# Designing a minibinder against a DnaA N-terminal domain-containing protein

A phenylalanine, accompanied by two tryptophans, marks the binding site on this DnaA N-terminal domain-containing protein from Caldibacillus debilis. The site also takes in a long helix with aliphatic and charged side chains. All structures and outcomes here are computed, with each mutation's effect inferred from a predicted interface rather than measured.

Target sequence: MAVAETEWKDIWQELESLKRENKYLRNLLDVTLDKVVEIERRINRVEEKVNPGLELYYRENKGIGYAGKYNFEQIDESARELIKSLFYEAAKKISSPSFETWFTGTITDARLTEDLLIIYANNDFGRDWLETNYSDLIHEIVAKFLQREVQIQFVMDR

Starting binder, 64 residues: LKRRPRGRYRFAEPPTIRSAREFFDEFLPVLRRHLGSGEVPLEEIIYLILDFVDFMDDVLEVIE

This is the structural model for those sequences.
């Protein structure tokens, strides 16, 4: 029996399968990127119709109310006061929908050990969003509260 | 490619066109991070984009 010949045939078949899968995934990526382009076109169309003066009206909202609606008892005792402070300060600096989406709607727990703060998120999309777009803001607020810098990790709750 | 289960996004305060623009602009660095890493499988990038599209569809349904 030509065992080496059989192994080569299986390797070739697997390589061809990977090439086909790669081509399929690349085509699928192109299609899904077209959806992102269409999202921006929809935004552009609405922006062309909107009166800019409406923005000023909404900016007078107070963000303090959001801190009261979140159940801070779900946050570990080690980080509870820190997260209260984080939410209070972040709500002042970002839009109400963004705060509600990415902080109160995404963060489910946090734990502070010596030089590490772990922030738990309820979905991976939100975890990645927090880390990418809000890590610097979170570091700033946390460092001010603790009077020192800590490492911050964003992880999935599970 | 399998679809992963997704919940719908809920908005305690209705999004505005300004917040939609903010969400879109904030997504671009997320996408760039995944594309630039070189270690993220194409399937995960596709899921990321589909998650974003689903999120923005919910946002824009409120606005449009």
């Amino acid at each position: 029996m030509a065992v080496a010949e059989t192994e080569w045939k299986d390797i070739w078949q697997e390589l061809e399968s990977l090439k086909r899968e790669n081509k399929y995934l690349r085509n699928l990526l192109d299609v899904t990127l077209d959806k992102v382009v269409e999202i921006e076109r929809r935004i552009n169309r609405v922006e062309e119709k909107v009166n800019p003066g409406l923005e000023l009206y909404y900016r007078e909202n107070k963000g303090i109310g959001y801190a009261g609606k979140y159940n801070f008892e779900q946050i570990d005792e080690s980080a509870r006061e820190l997260i209260k402070s984080l939410f209070y300060e972040a709500a002042k600096k970002i839009s109400s929908p963004s705060f509600e989406t990415w902080f109160t709607g995404t963060i489910t727990d946090a734990r502070l050990t010596e030089d590490l703060l772990i922030i738990y998120a309820n979905n991976d999309f939100g975890r990645d969003w927090l880390e990418t777009n809000y890590s610097d803001l979170i570091h700033e607020i946390v460092a001010k509260f603790l009077q020192r810098e800590v490492q911050i990790q964003f992880v999935m709750d599970r | 490619l399998k679809r992963r289960p997704r919940g719908r996004y809920r908005f305690a305060e209705p999004p505005t066109i300004r917040s939609a623009r903010e969400f879109f602009d904030e997504f671009l660095p997320v996408l760039r991070r995944h594309l630039g890493s070189g270690e993220v499988p194409l399937e995960e990038i596709i899921y990321l984009i589909l998650d974003f599209v689903d999120f923005m569809d919910d946002v824009l349904e409120v606005i449009e």

The binder has a leading loop and two helices. Each variant is made from the parent sequence, meaning the best design so far.

## Around the aromatic patch and the long helix

R33V replaces a first-helix arginine that forms salt bridges with target Asp128 and Glu131 and a hydrogen bond to Thr132. Under R33V, the predicted interface becomes neither stronger nor weaker, and the parent stays. Val33 has no steady contact and the pose shifts, so these polar links seem dispensable.

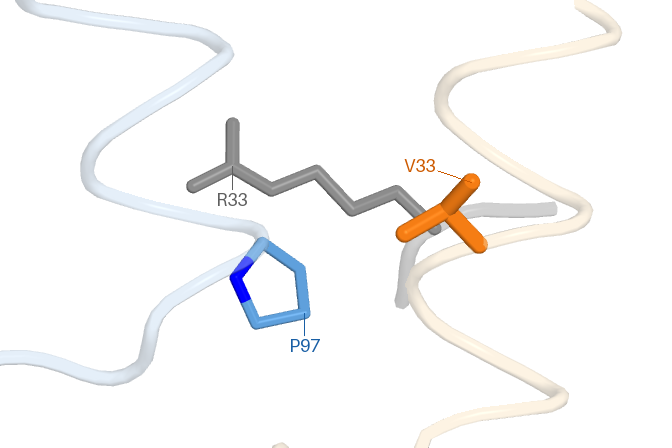
R33V near target Pro97, with the old binder laid onto the new pose, the old side chain gray, the new one orange and target residues blue. Each close-up shows one of several predicted models, with close polar atoms joined by dashes; the description keeps to bonds found in a majority of the models.

L31M changes a first-helix leucine that grazes target Leu33, and L60Y a second-helix leucine resting on target Ile39, Arg42 and Ile43. This variant is predicted to be a far worse binder than the parent sequence. In a shifted pose, Met31 meets target Leu33, while Tyr60 touches target Arg42 and Val46 but neither isoleucine. Tyrosine may fit this aliphatic surface poorly, though its effect is not isolated.

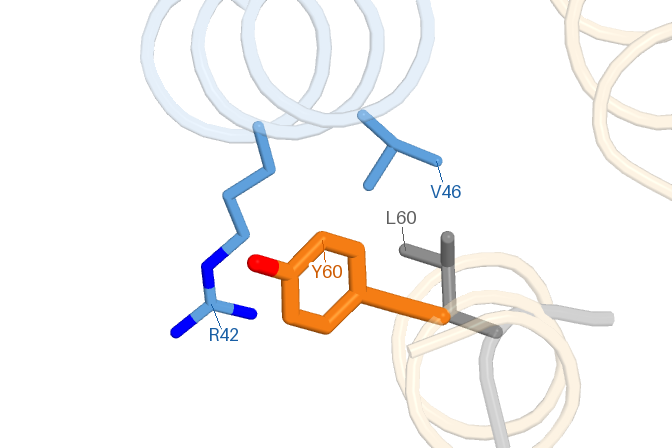
L60Y beside target Arg42 and Val46, with the binders overlaid.

F52L removes a second-helix ring that lies against target Phe125 and Trp129. With F52L in place, the modelled binder appears to underperform the parent. Leu52 only brushes target Trp129 and the pose shifts, suggesting that leucine cannot replace the ring's broad surface.

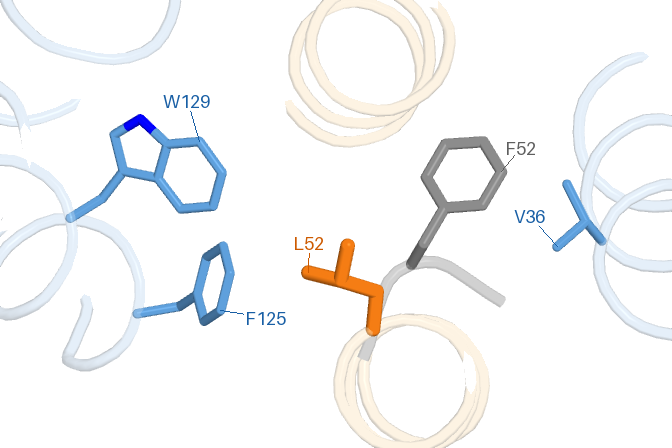
F52L among target Val36, Phe125 and Trp129.

Y9I alters a loop residue that skims target Phe125. It comes with E26R, at a first-helix glutamate hydrogen-bonded to target Trp129, Asn133 and Tyr134. The result is a predicted hit comparable to the parent, and neither mutation is kept. The pose moves, with Ile9 grazing target Asp128 and Arg26 bonding to the backbone of target Gly105, perhaps offsetting the lost bonds.

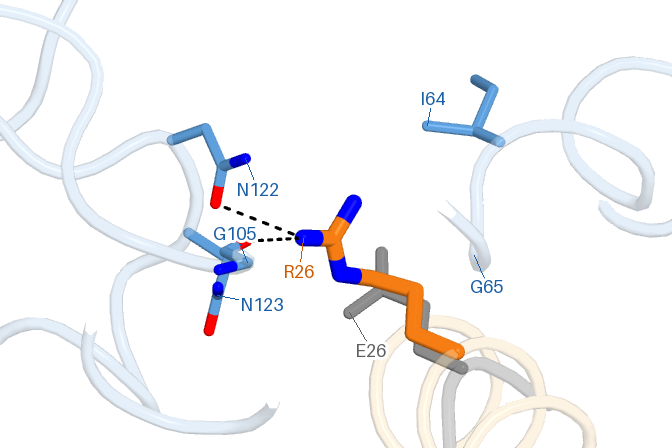
E26R near target Ile64, Gly105 and Asn123, with the binders overlaid.

## The binder's first helix and leading loop

F23L replaces a ring touching target Pro97, Ser98, Trp102 and Trp129, while H34F replaces a histidine hydrogen-bonded to target Asp128. Under this pair, the interface is expected to become stronger, and both enter the parent sequence. The binder repositions: Leu23 has no steady partner, and Phe34 settles on target Pro97 and Thr101. Aromatic rings stack well on proline, which may favor this pose, but neither mutation can be credited alone.

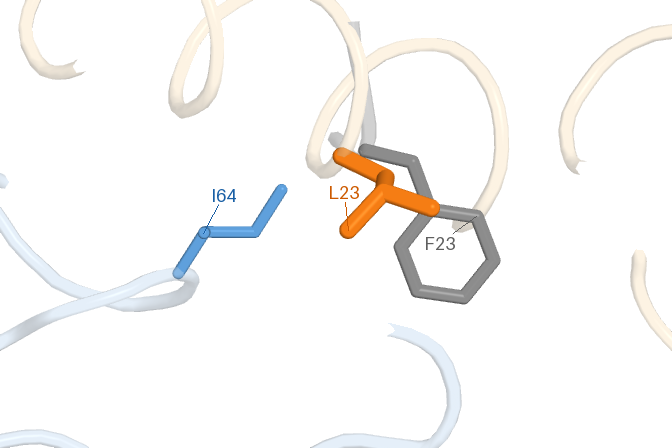
F23L near target Ile64, with the binders overlaid.

E26W changes a glutamate that now lies against target Lys62. The variant is computed to be a better binder and becomes the parent. Trp26 contacts target Thr101, Trp102, Asn123 and Phe125, and binder Leu23 now reaches the last two as well. The large indole probably covers aromatic surface that glutamate leaves open.

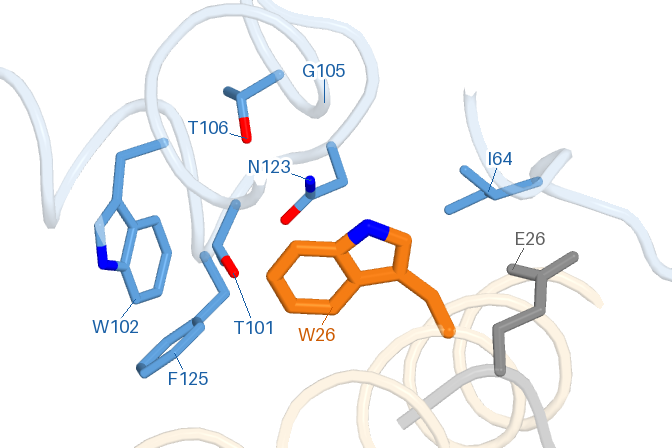
E26W among target Thr101, Trp102, Asn123 and Phe125.

I17V shortens a side chain resting on target Ile43, Val46 and Glu47. With I17V in place, the binder appears to match the parent in the prediction, so isoleucine stays. Val17 loses target Ile43 but keeps the other two, which seems sufficient.

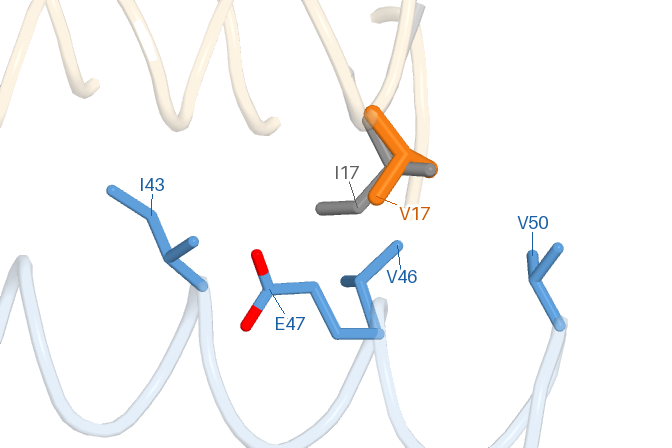
I17V beside target Ile43, Val46 and Glu47.

G7R changes a loop glycine with no steady contact, and L28K a first-helix leucine that only brushes target Val36. This binder is a stronger predicted hit, and both mutations are carried forward. Arg7 forms a salt bridge with target Asp128, Lys28 forms one with target Glu40, and binder Leu31 closes onto target Leu33. Charge complementarity is a likely reason, although each mutation's share is unknown.

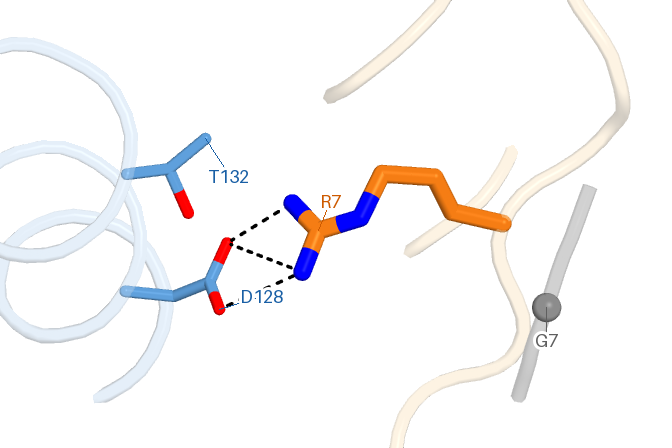
G7R near target Asp128 and Thr132.

## Contacts across both binder helices

I46V trims a second-helix residue touching target Leu25, Leu28 and Leu29, while E64F replaces the terminal glutamate paired with target Arg42. Under these mutations, the predicted interface becomes far weaker. Val46 loses target Leu25, Phe64 finds no steady partner, and binder Arg21 loses its bridge to target Glu40. Thinner packing and lost charge pairs may both contribute.

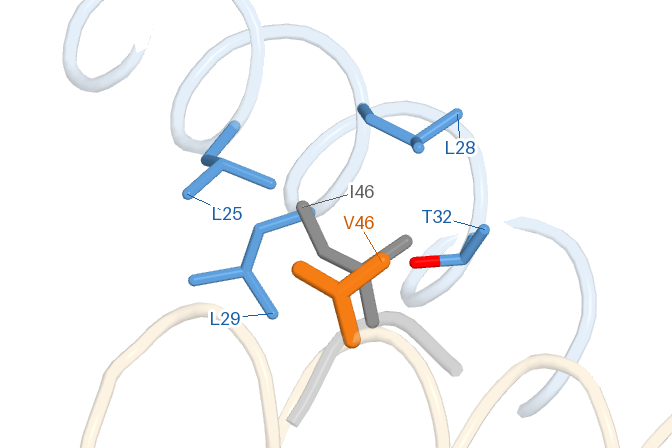
I46V among target Leu25, Leu28, Leu29 and Thr32.

W26E and F34H restore two starting residues. In the parent, Trp26 touches target Ile64, Thr101, Trp102, Asn123 and Phe125, and Phe34 covers target Pro97, Ser98 and Thr101. The variant is modelled as a far worse binder. The pose shifts, leaving Glu26 on target Trp129 and His34 on target Phe125, and binder Arg7 loses its salt bridge. Together, the two large hydrophobic rings seem to hold the parent's orientation.

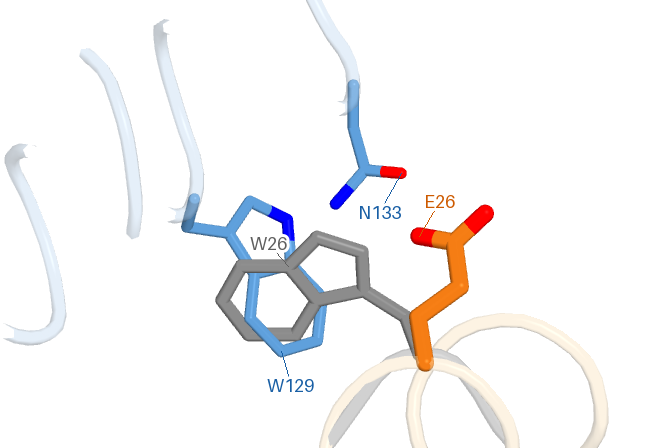
W26E near target Trp129 and Asn133, with the binders overlaid.

F24L changes a first-helix ring lying across target Val36, Ile39, Glu40 and Ile43. With F24L in place, the binder is predicted to match the parent, which is retained. Leu24 keeps only target Glu40 and Ile43, so a smaller hydrophobic side chain apparently suffices.

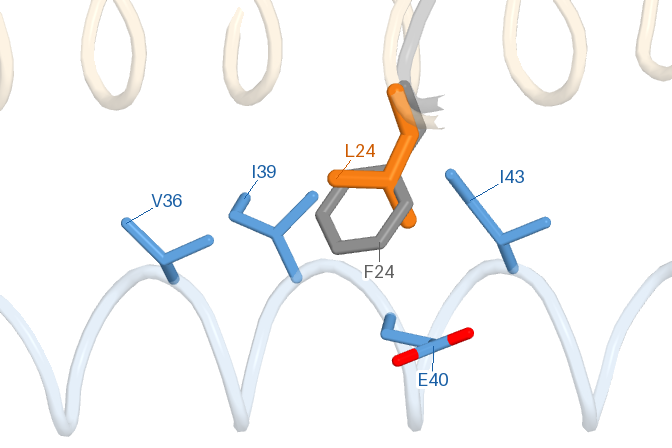
F24L against target Val36, Ile39, Glu40 and Ile43.

R10K alters a loop arginine that grazes target Asp124, and F55Y a second-helix ring on target Asp124 and Phe125. The computed result is a comparable hit, and the parent stands. Lys10 makes no steady contact, while Tyr55 keeps the packing and hydrogen-bonds to target Asp124. That bond may merely repay the cost of taking the hydroxyl out of water.

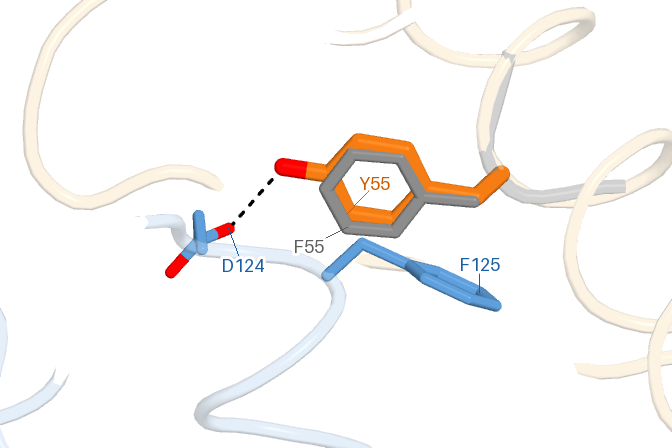
F55Y beside target Asp124 and Phe125.

L23I reshapes a first-helix side chain touching target Asn123 and Phe125. Under L23I, the modelled interface becomes neither stronger nor weaker, and leucine stays. Ile23 only skims those residues and target Ile64 and Asp124, suggesting that close packing matters little here.

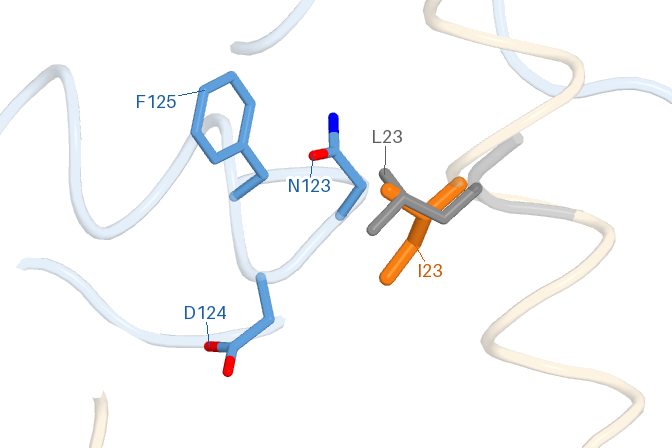
L23I near target Asn123, Asp124 and Phe125.

## Charged residues and neighboring surfaces

E64Q neutralizes the terminal side chain that pairs with target Arg42. The variant is predicted to be as good a binder as the parent and is not adopted. Gln64 rests on target Val46 instead. The salt bridge therefore seems optional, and its loss alone is unlikely to explain the outcome of I46V with E64F.

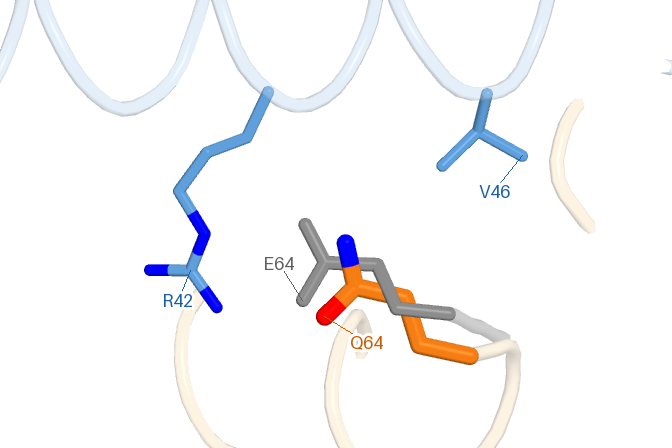
E64Q near target Arg42 and Val46.

R7V replaces the loop arginine paired with target Asp128, and A20M enlarges a first-helix alanine that brushes target Ile43. With both in place, the binder is expected to underperform the parent. Val7 has no steady contact, and Met20 still only brushes target Ile43. The lost salt bridge is the plausible cause, though a cost from methionine cannot be excluded.

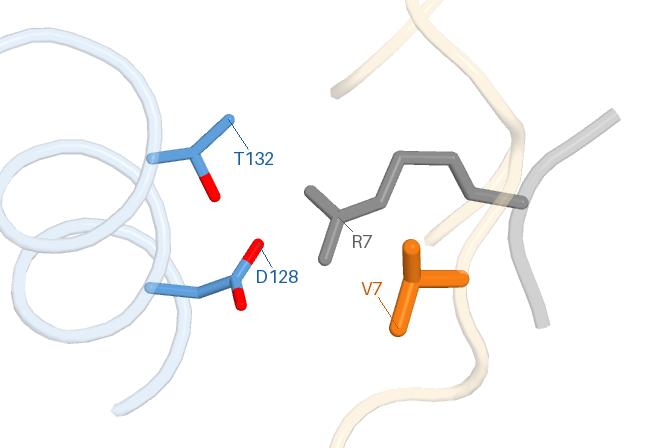
R7V near target Asp128 and Thr132.

F24D and F34H replace two first-helix rings, one on target Val36, Ile39, Glu40 and Ile43, the other on target Pro97, Ser98 and Thr101. This binder is a far weaker predicted hit. Asp24 keeps target Ile43 but puts a negative charge near target Glu40, and His34 retains only target Pro97. Repulsion and reduced hydrophobic cover are both likely, and this variant cannot separate them.

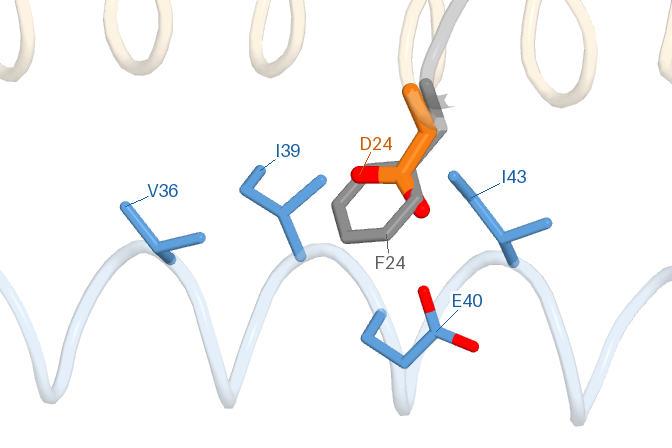
F24D against target Val36, Ile39, Glu40 and Ile43.

R33L changes an arginine that now lies on target Pro97, pairs with Glu100 and hydrogen-bonds to Thr101. Under R33L, the computed interface is about as strong as before, so the parent is unchanged. Leu33 keeps only the proline contact. As with R33V, this position's polar links seem to add little, perhaps because water competes for them.

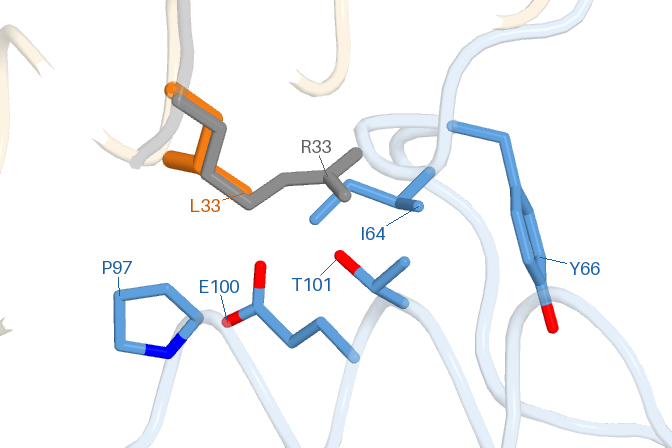
R33L near target Pro97, Glu100 and Thr101.

S37W enlarges a first-helix serine against target Pro97, and L60H replaces the leucine on target Ile39, Arg42 and Ile43. The variant is predicted to be a far worse binder than the parent. Its placement is too uncertain for contacts to explain the result. Crowding at the proline or a polar ring on aliphatic surface are only possibilities.

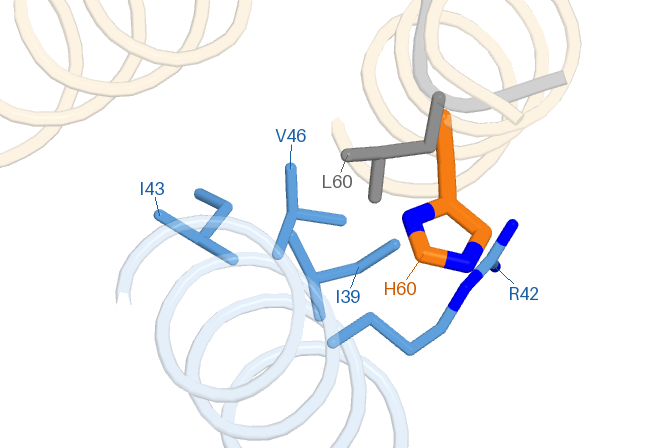
L60H near target Ile39, Arg42, Ile43 and Val46, with the variant laid onto the parent's pose.

## The whole interface

The best design carries G7R, F23L, E26W, L28K and H34F. It is predicted to bind far better than the start, with a confidently modelled interface.

Final sequence: LKRRPRRRYRFAEPPTIRSARELFDWFKPVLRRFLGSGEVPLEEIIYLILDFVDFMDDVLEVIE

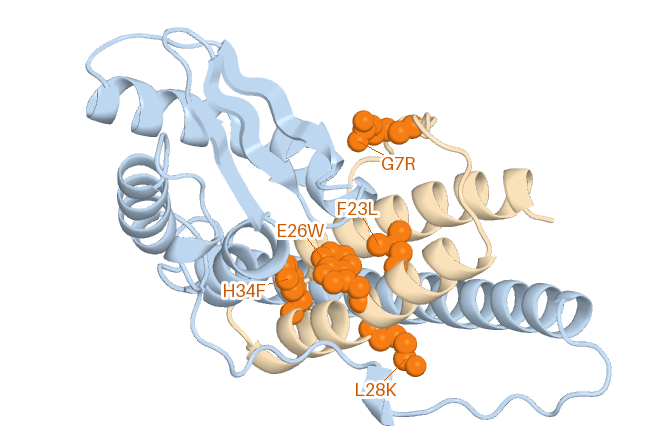
The final complex, with the target pale blue, the binder pale orange and side chains that differ from the start as orange spheres.

Around the target's aromatic patch, the predictions favor large rings on the binder: Trp26 against target Trp102 and Phe125, Phe52 against target Phe125, and Phe34 over target Pro97. Single mutations support Trp26 and, in the starting pose, Phe52. The evidence for Phe34 comes only from paired changes.

Along the target's long helix, they favor hydrophobic side chains, with phenylalanine or leucine at binder position 24 and, on paired evidence, Ile46 and Leu60. Positive charges at binder positions 7 and 28, facing target Asp128 and Glu40, are favored together. Binder positions 17, 23, 33, 55 and 64 tolerate at least some substitution, so gaining or losing a contact need not change predicted binding.

The predictions argue against shrinking binder Phe52 to leucine or returning positions 26 and 34 to their polar starting residues. With less certainty about individual causes, they also disfavor an acid at binder position 24, valine at 7 or 46, and a polar ring at 60.